Side-chain changes in a minibinder against a deazaflavin-dependent oxidoreductase

A tyrosine in a loop near the N terminus marks the binding site on this target, a bacterial deazaflavin-dependent oxidoreductase of the nitroreductase family. None of the binders described here has been made or assayed; all structures and binding effects are predictions.

Target sequence: MSDQEYAPSSYGPSADHVERYLATDGEDGFEFNGAECIILTTVGRKTGKVRRTPLIRVHDGKNYLVVASQGGARKHPVWYLNLLADPEVTIQDRAEVYHLAARTATPEEKACRWPAALAAWPAYADYQARTERDIPLVVCEPR

Starting binder, 63 residues: VNYNAKLNAKEAEEAMEILDDMYDVLGFSLKQTREIEEVYDLAEKREMTLNDLENFIKEFDAQ

Predicted starting complex, target first:
Amino acid sequence: MSDQEYAPSSYGPSADHVERYLATDGEDGFEFNGAECIILTTVGRKTGKVRRTPLIRVHDGKNYLVVASQGGARKHPVWYLNLLADPEVTIQDRAEVYHLAARTATPEEKACRWPAALAAWPAYADYQARTERDIPLVVCEPR
Amino acid sequence: VNYNAKLNAKEAEEAMEILDDMYDVLGFSLKQTREIEEVYDLAEKREMTLNDLENFIKEFDAQ
């Protein structure tokens, strides 16, 4: 992962958000559009390039969780497909950087931990209602 | 690069990555989610052009 080139998003608003977040240790970009955010780093499963994605910060007291909601879209986000192929991920939460192993929560774990996701971003319930896709909850654990 | 030709395979992958990243701005309506999904399906099938993608992004961002 450390030997791969970072490929900023070609979608300007996303790339700008990541740049501000990284340059300021989250002082600019942690709070964004009513959410608190982390930066998830994955390796592109087809390109091998390092990708960074701003996501809503969810922590259940034990682990960082990331929610593959894509606003209720019918398909999984590309970053979720990336972490299925290579589960070694990085989460930056403000100034703190964590190297973690990502895995999809079981249905029982998701049921138990989903309230933490809703506390962080209540709209996740609306996103789930928009789709028949069972939105994955990803648990990020120490490697 | 011919912006009026249908996407080749590499262009389709790049378009899908851009469209995926458009969700990063948060706070989408259902209508907006469906708009991105429709264009994503066209890009995946290579049934659109780079010009179509640029026009979609401009209109979406202007909302």
């Amino acid at each position: 992962m450390s030997d791969q080139e970072y490929a900023p998003s070609s979608y300007g608003p996303s790339a700008d958000h990541v740049e501000r977040y990284l340059a300021t240790d989250g002082e600019d970009g942690f709070e964004f559009n009513g959410a608190e955010c982390i930066i998830l780093t994955t390796v592109g499963r087809k390109t091998g390039k390092v990708r960074r994605t701003p996501l809503i910060r969810v922590h259940d007291g034990k682990n960082y969780l990331v929610v593959a909601s894509q606003g209720g879209a019918r398909k999984h986000p590309v970053w979720y497909l990336n972490l299925l192929a290579d589960p070694e991920v990085t989460i930056q939460d403000r100034a703190e950087v964590y190297h973690l192993a990502a895995r999809t929560a079981t249905p029982e774990e998701k049921a138990c931990r989903w309230p933490a996701a809703l506390a962080a971003w209540p709209a996740y319930a609306d996103y789930q209602a928009r789709t028949e896709r069972d939105i994955p909850l990803v648990v990020c654990e120490p490697r | 690069v011919n912006y009026n030709a249908k996407l080749n395979a590499k262009e389709a992958e790049e378009a899908m990555e851009i469209l995926d990243d458009m969700y990063d701005v948060l706070g989408f309506s259902l209508k907006q989610t469906r708009e991105i999904e429709e264009v994503y399906d066209l890009a995946e099938k290579r049934e659109m052009t780079l010009n179509d993608l640029e026009n979609f992004i401009k209109e979406f961002d202007a909302q």

At the start, binder helices 1 and 3 meet that tyrosine, target Y11. The loop after helix 1 reaches target F32 and N33, and acidic residues on helix 2 face target R74 and K75.

The first variant changes D to F at position 21 and E to Y at position 37, and is predicted to bind far worse than the start. Binder D21 in helix 1 forms a salt bridge with target R51, as E37 in helix 2 does with target R74. Aromatic rings cannot replace those charges, a plausible cause, although the variant yields no reliable structure to check.

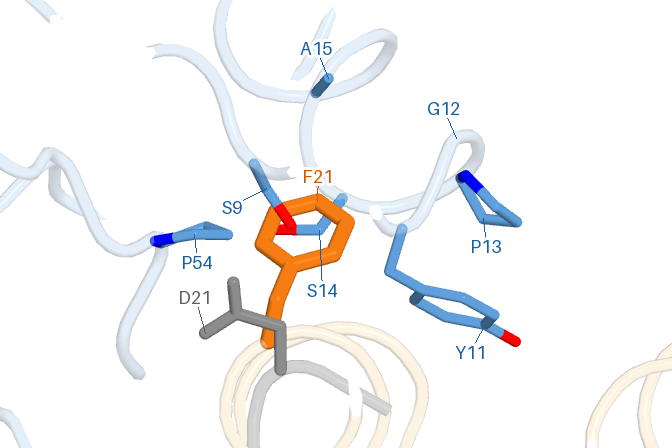
D to F at position 21, laid onto the earlier pose, with the old side chain gray, the new one orange and target S9, Y11, G12, P13, S14, A15 and P54 blue. Dashes in these pictures mark polar contacts in a single prediction; the text counts only contacts that most of the models share.

With I to V at position 18 and L to P at position 26, predicted affinity increases, and this variant becomes the current lead. Binder L26 lies against target F32 and N33. The proline nestles among target H17, F32, C37, P54, L55 and I56, with a backbone hydrogen bond to N33, while binder V18 only grazes target S10. The binder shifts, gaining hydrogen bonds to target S10 and S14 and losing contact with K46. The compact ring probably suits this largely nonpolar pocket, though neither change is isolated.

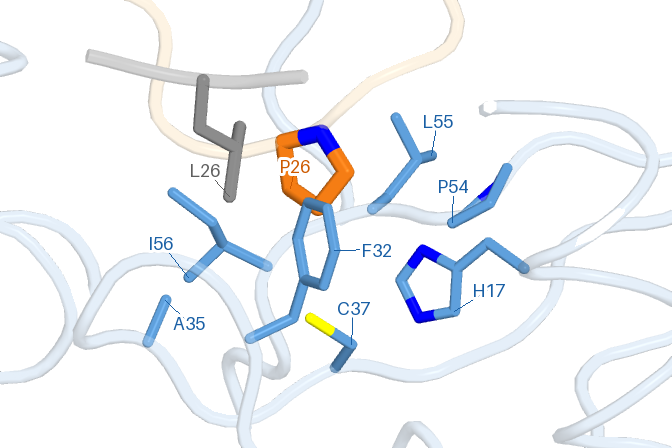
L to P at position 26, with target H17, F32, A35, C37, P54, L55 and I56.

Changing E to I at position 17 leaves computed binding about the same, and the change is not kept. Either side chain at this helix 1 position only brushes target S10, so its charge seems to matter little.

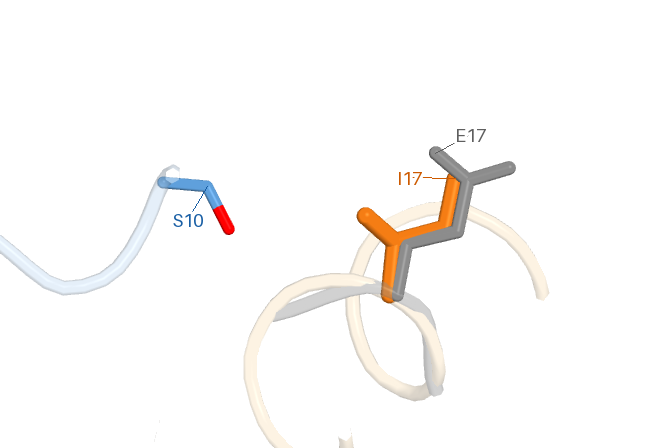
E to I at position 17, beside target S10.

A variant with V to A at position 18 and D to W at position 20 scores far below the current lead. Binder V18 has little contact to lose, whereas D20 rests on target V78. Tryptophan may be too bulky there, but the complex cannot be modelled with confidence.

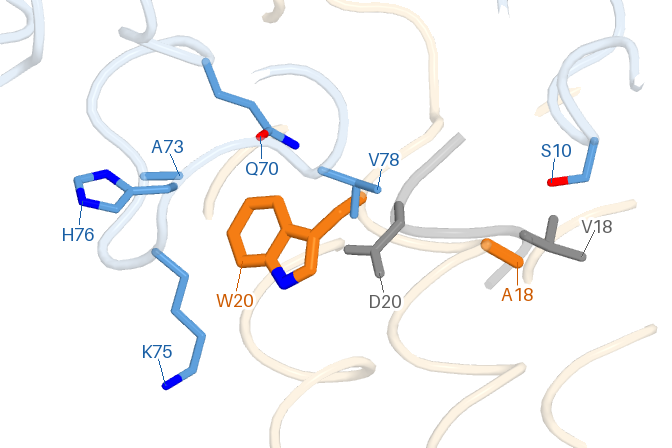
D to W at position 20 and V to A at position 18, with target S10, Q70, A73, K75, H76 and V78.

Combining E to D at position 17 with M to R at position 22 decreases predicted affinity. Binder R22 keeps methionine's contact with target Y11 and adds hydrogen bonds to S10, while binder D17 pairs with target K46. However, the binder moves, and its D24 loses target S14, R51 and T53. The new polar contacts apparently fail to repay that loss.

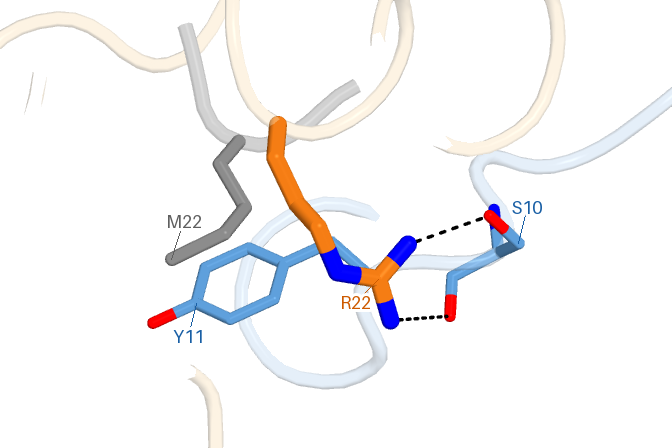
M to R at position 22, with target S10 and Y11.

The variant with F to Y at position 60 is predicted to bind worse. Binder F60 in helix 3 lies against target Y11, which the new tyrosine hardly reaches, and hydrogen bonds to target S10 and S14 disappear. The added hydroxyl may disturb a close fit between the rings.

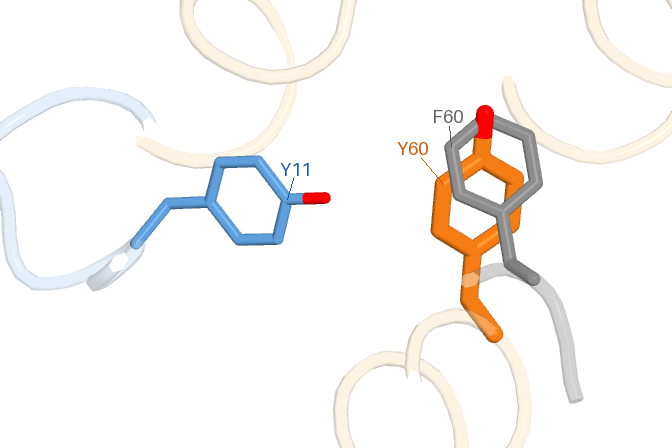
F to Y at position 60, beside target Y11.

With R to L at position 34, the variant scores level with the current lead, which stays in place. Arginine at this helix 2 position only skims target R130. Leucine makes fuller contact with it, but binder L30 loses target D126, so the effects may cancel.

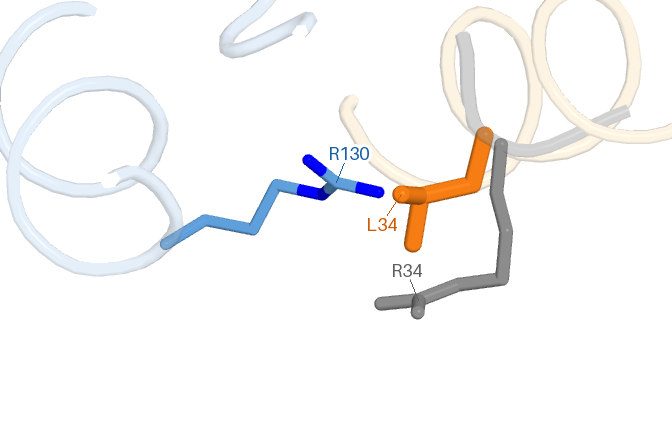
R to L at position 34, beside target R130.

After D to N at position 21 and P to L at position 26, computed binding goes down. Neutral binder N21 gives up the salt bridge to target R51 and the hydrogen bonds to S10, bonding through its backbone to S14 instead. In the shifted pose, binder L26 touches target Y11 and F32 but misses the rest of the proline's pocket. Either loss could be responsible.

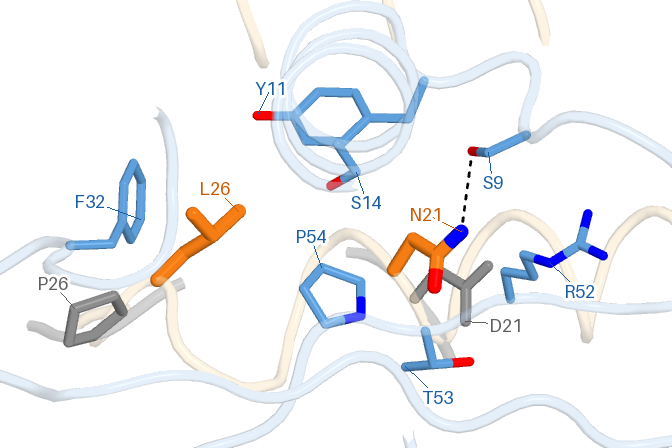
P to L at position 26 and D to N at position 21, the old binder laid onto the new pose, with target S9, Y11, S14, F32, R52, T53 and P54.

Pairing V to I at position 25 with E to F at position 37 decreases predicted affinity sharply. Binder V25 sits among target Y11, S14 and F32, and binder E37 forms salt bridges with target R74 and R130. Crowding in the loop and a bulky, uncharged ring on helix 2 are both possible causes, with no dependable pose to distinguish them.

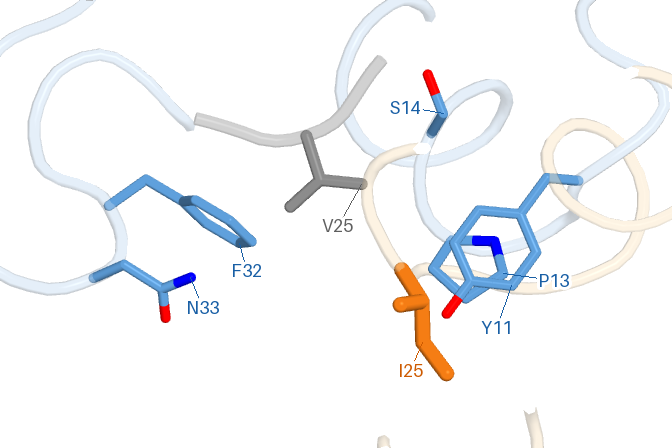
V to I at position 25, laid onto the earlier pose, with target Y11, P13, S14, F32 and N33.

The single change M to H at position 22 scores far below the current lead. Methionine in helix 1 lies against target Y11, and with histidine the binder can no longer be placed reliably. A flexible, nonpolar chain probably fits the tyrosine in a way that a rigid, polar ring cannot.

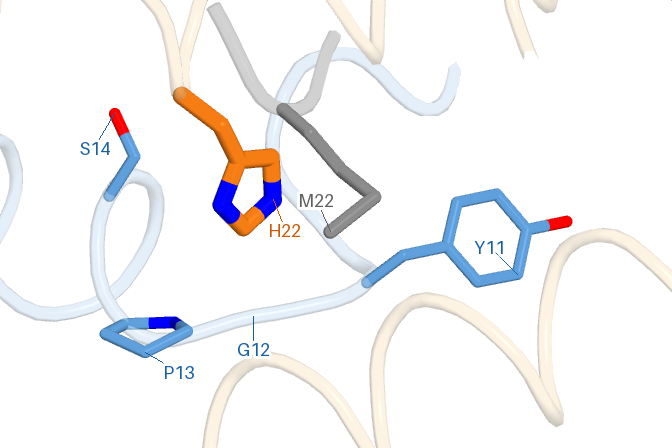
M to H at position 22, with target Y11, G12, P13 and S14.

With D to A at position 24 and T to V at position 33, computed binding goes down. In the binder loop, alanine loses the salt bridge to target R51 and the backbone hydrogen bond to S14. On helix 2, valine stays against target G71 and A73 but lacks the hydroxyl that bonds to the G71 backbone. The pose shifts, and binder D21 lets go of target S10, suggesting that these polar contacts together help position the binder.

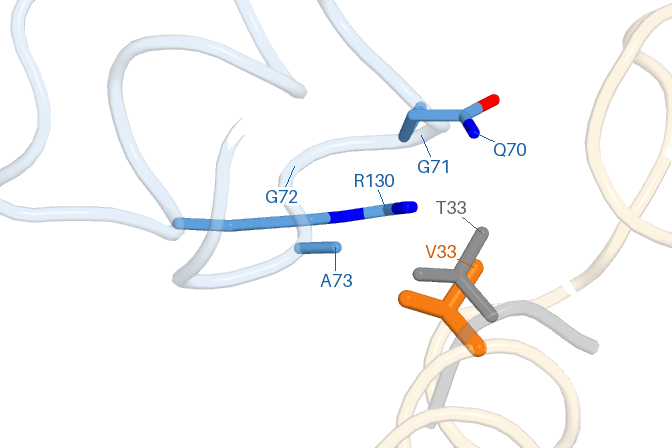
T to V at position 33, with target Q70, G71, G72, A73 and R130.

A variant with V to I at position 18 and F to L at position 28 is predicted to bind far better and becomes the current lead. The restored binder I18 makes only glancing contact with target S10 and Y11. In the binder loop, L28 keeps the backbone hydrogen bond to target Y127 and now also rests on G71, while binder P26 loses target L55. Leucine may fit more closely beside the glycine, but the changes are not separated, and such modest contact differences do not explain so large a gain.

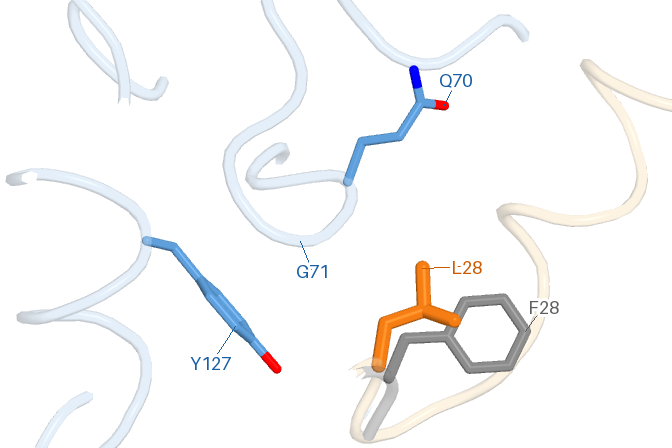
F to L at position 28, with target Q70, G71 and Y127.

Changing M to G at position 22 decreases predicted affinity steeply and leaves no trustworthy model of the complex. Glycine has no side chain to lay against target Y11 and may also loosen helix 1.

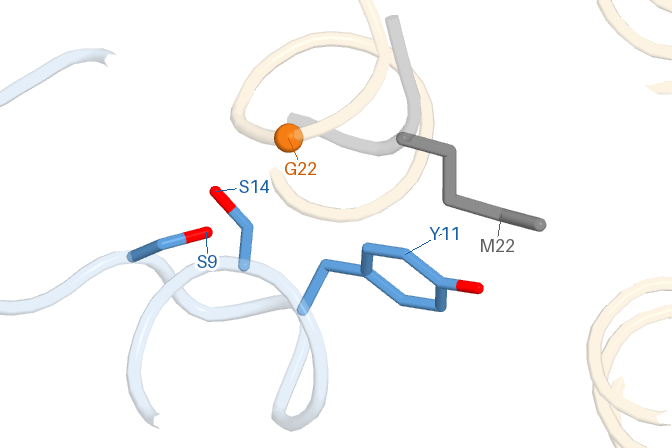
M to G at position 22, laid onto the earlier pose, with target S9, Y11 and S14.

The variant with F to L at position 60 scores below the current lead. Leucine scarcely reaches target Y11, where phenylalanine makes full contact. Since tyrosine also falls short, this position seems to prefer a wholly nonpolar aromatic ring.

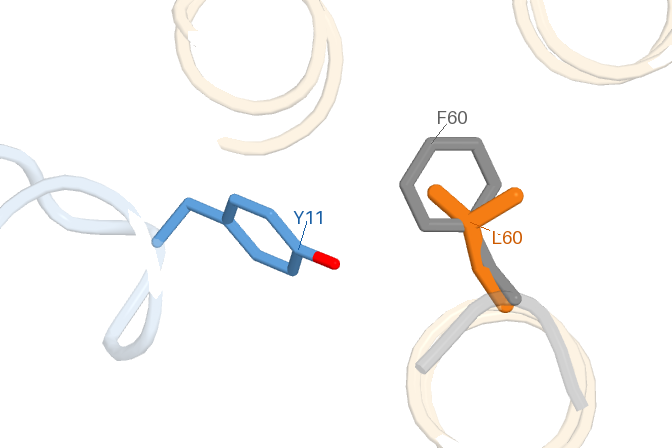
F to L at position 60, beside target Y11.

Combining L to Y at position 30 with E to I at position 37 leaves predicted affinity roughly unchanged, and neither is kept. Binder Y30 on helix 2 retains leucine's contacts with target D126 and R130 but loses Y127, adding a backbone hydrogen bond to R130. Binder I37 gives up the glutamate's salt bridges and rests on target A73 and R130. New packing may offset the lost charge, so an acid at position 37 appears not to be indispensable.

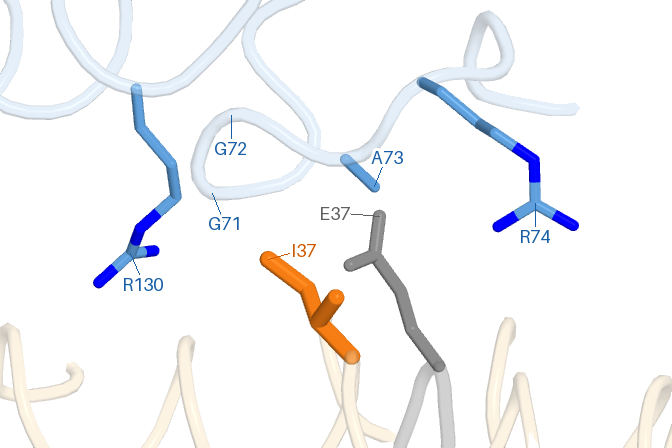
E to I at position 37, with target G71, G72, A73, R74 and R130.

With R to D at position 34, computed binding goes up, and the variant becomes the current lead. Where arginine only skims the like-charged target R130, aspartate forms a salt bridge with it. Binder T33 also gains contact with R130, although binder D24 loses its bridge to target R51. The complementary charge is the likely source of the gain.

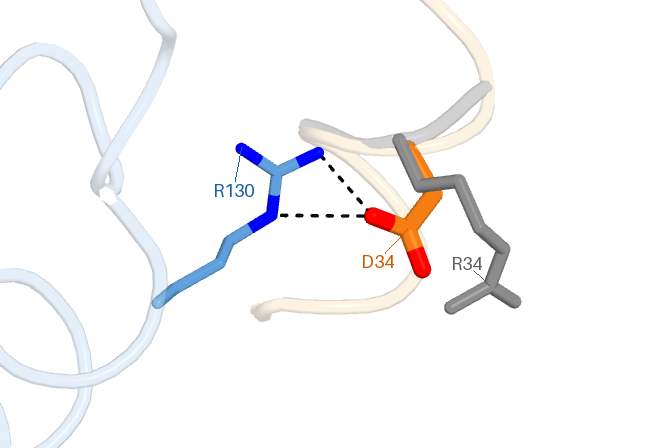
R to D at position 34, beside target R130.

A variant with T to V at position 33 and D to K at position 34 scores about level with the current lead and is not carried forward. Binder V33 keeps threonine's packing but loses the hydrogen bond to target G71, and binder K34 replaces the salt bridge to target R130 with a faint contact. The contacts do not explain why these losses cost so little.

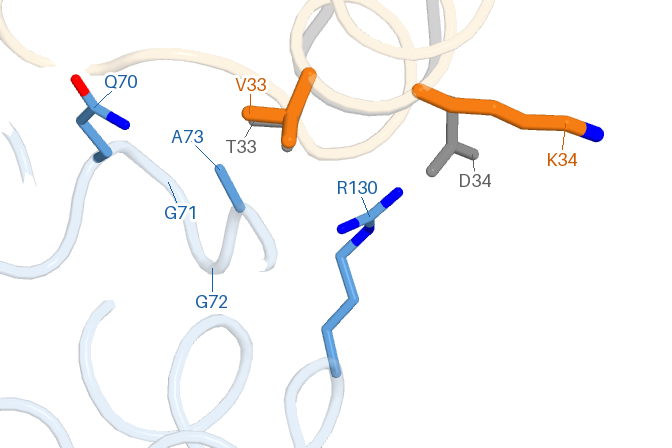
T to V at position 33 and D to K at position 34, with target Q70, G71, G72, A73 and R130.

After E to K at position 37, the binder is predicted to bind worse. Glutamate pairs with target R74 and R130 and bonds to the R74 backbone. Lysine loses these links and places a positive charge near R74, which probably repels it.

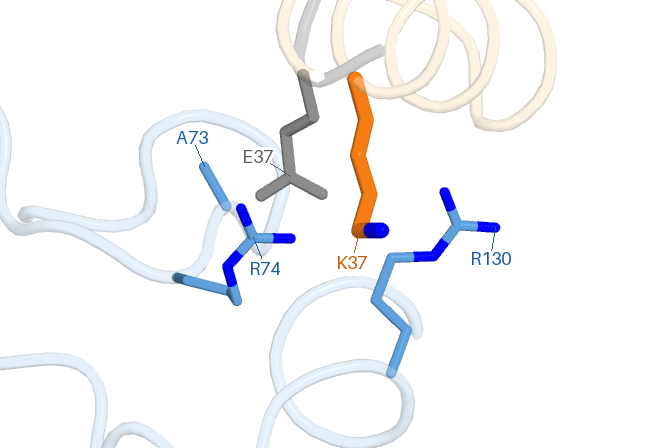
E to K at position 37, with target A73, R74 and R130.

The best design overall carries L to P at position 26, F to L at position 28 and R to D at position 34, and is predicted to bind far better than the start, with a confidently modelled interface.

Final binder: VNYNAKLNAKEAEEAMEILDDMYDVPGLSLKQTDEIEEVYDLAEKREMTLNDLENFIKEFDAQ

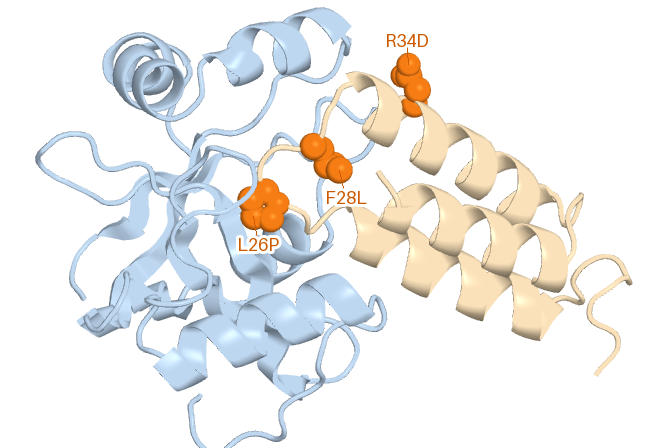
The whole final complex, target pale blue and binder pale orange, with the side chains that differ from the start as orange spheres.

The predictions favor a binder loop with compact nonpolar side chains: proline at position 26 in the pocket of target H17, F32, C37 and P54, and leucine at position 28 beside target G71, although neither is tested alone. Around target Y11, they favor a flexible methionine at position 22 and phenylalanine at position 60. Toward the target's basic residues they favor acids, with binder D20 facing K75, D21 facing R51, D34 facing R130, and E37 between R74 and R130. Position 17 appears tolerant, and the acids at 34 and 37 can be replaced in some combinations. The changes to avoid are glycine or histidine at 22, tyrosine or leucine at 60, and lysine at 37. Paired changes also argue, less directly, against arginine at 22, alanine at 24 and aromatic rings in place of the acids at 20, 21 and 37.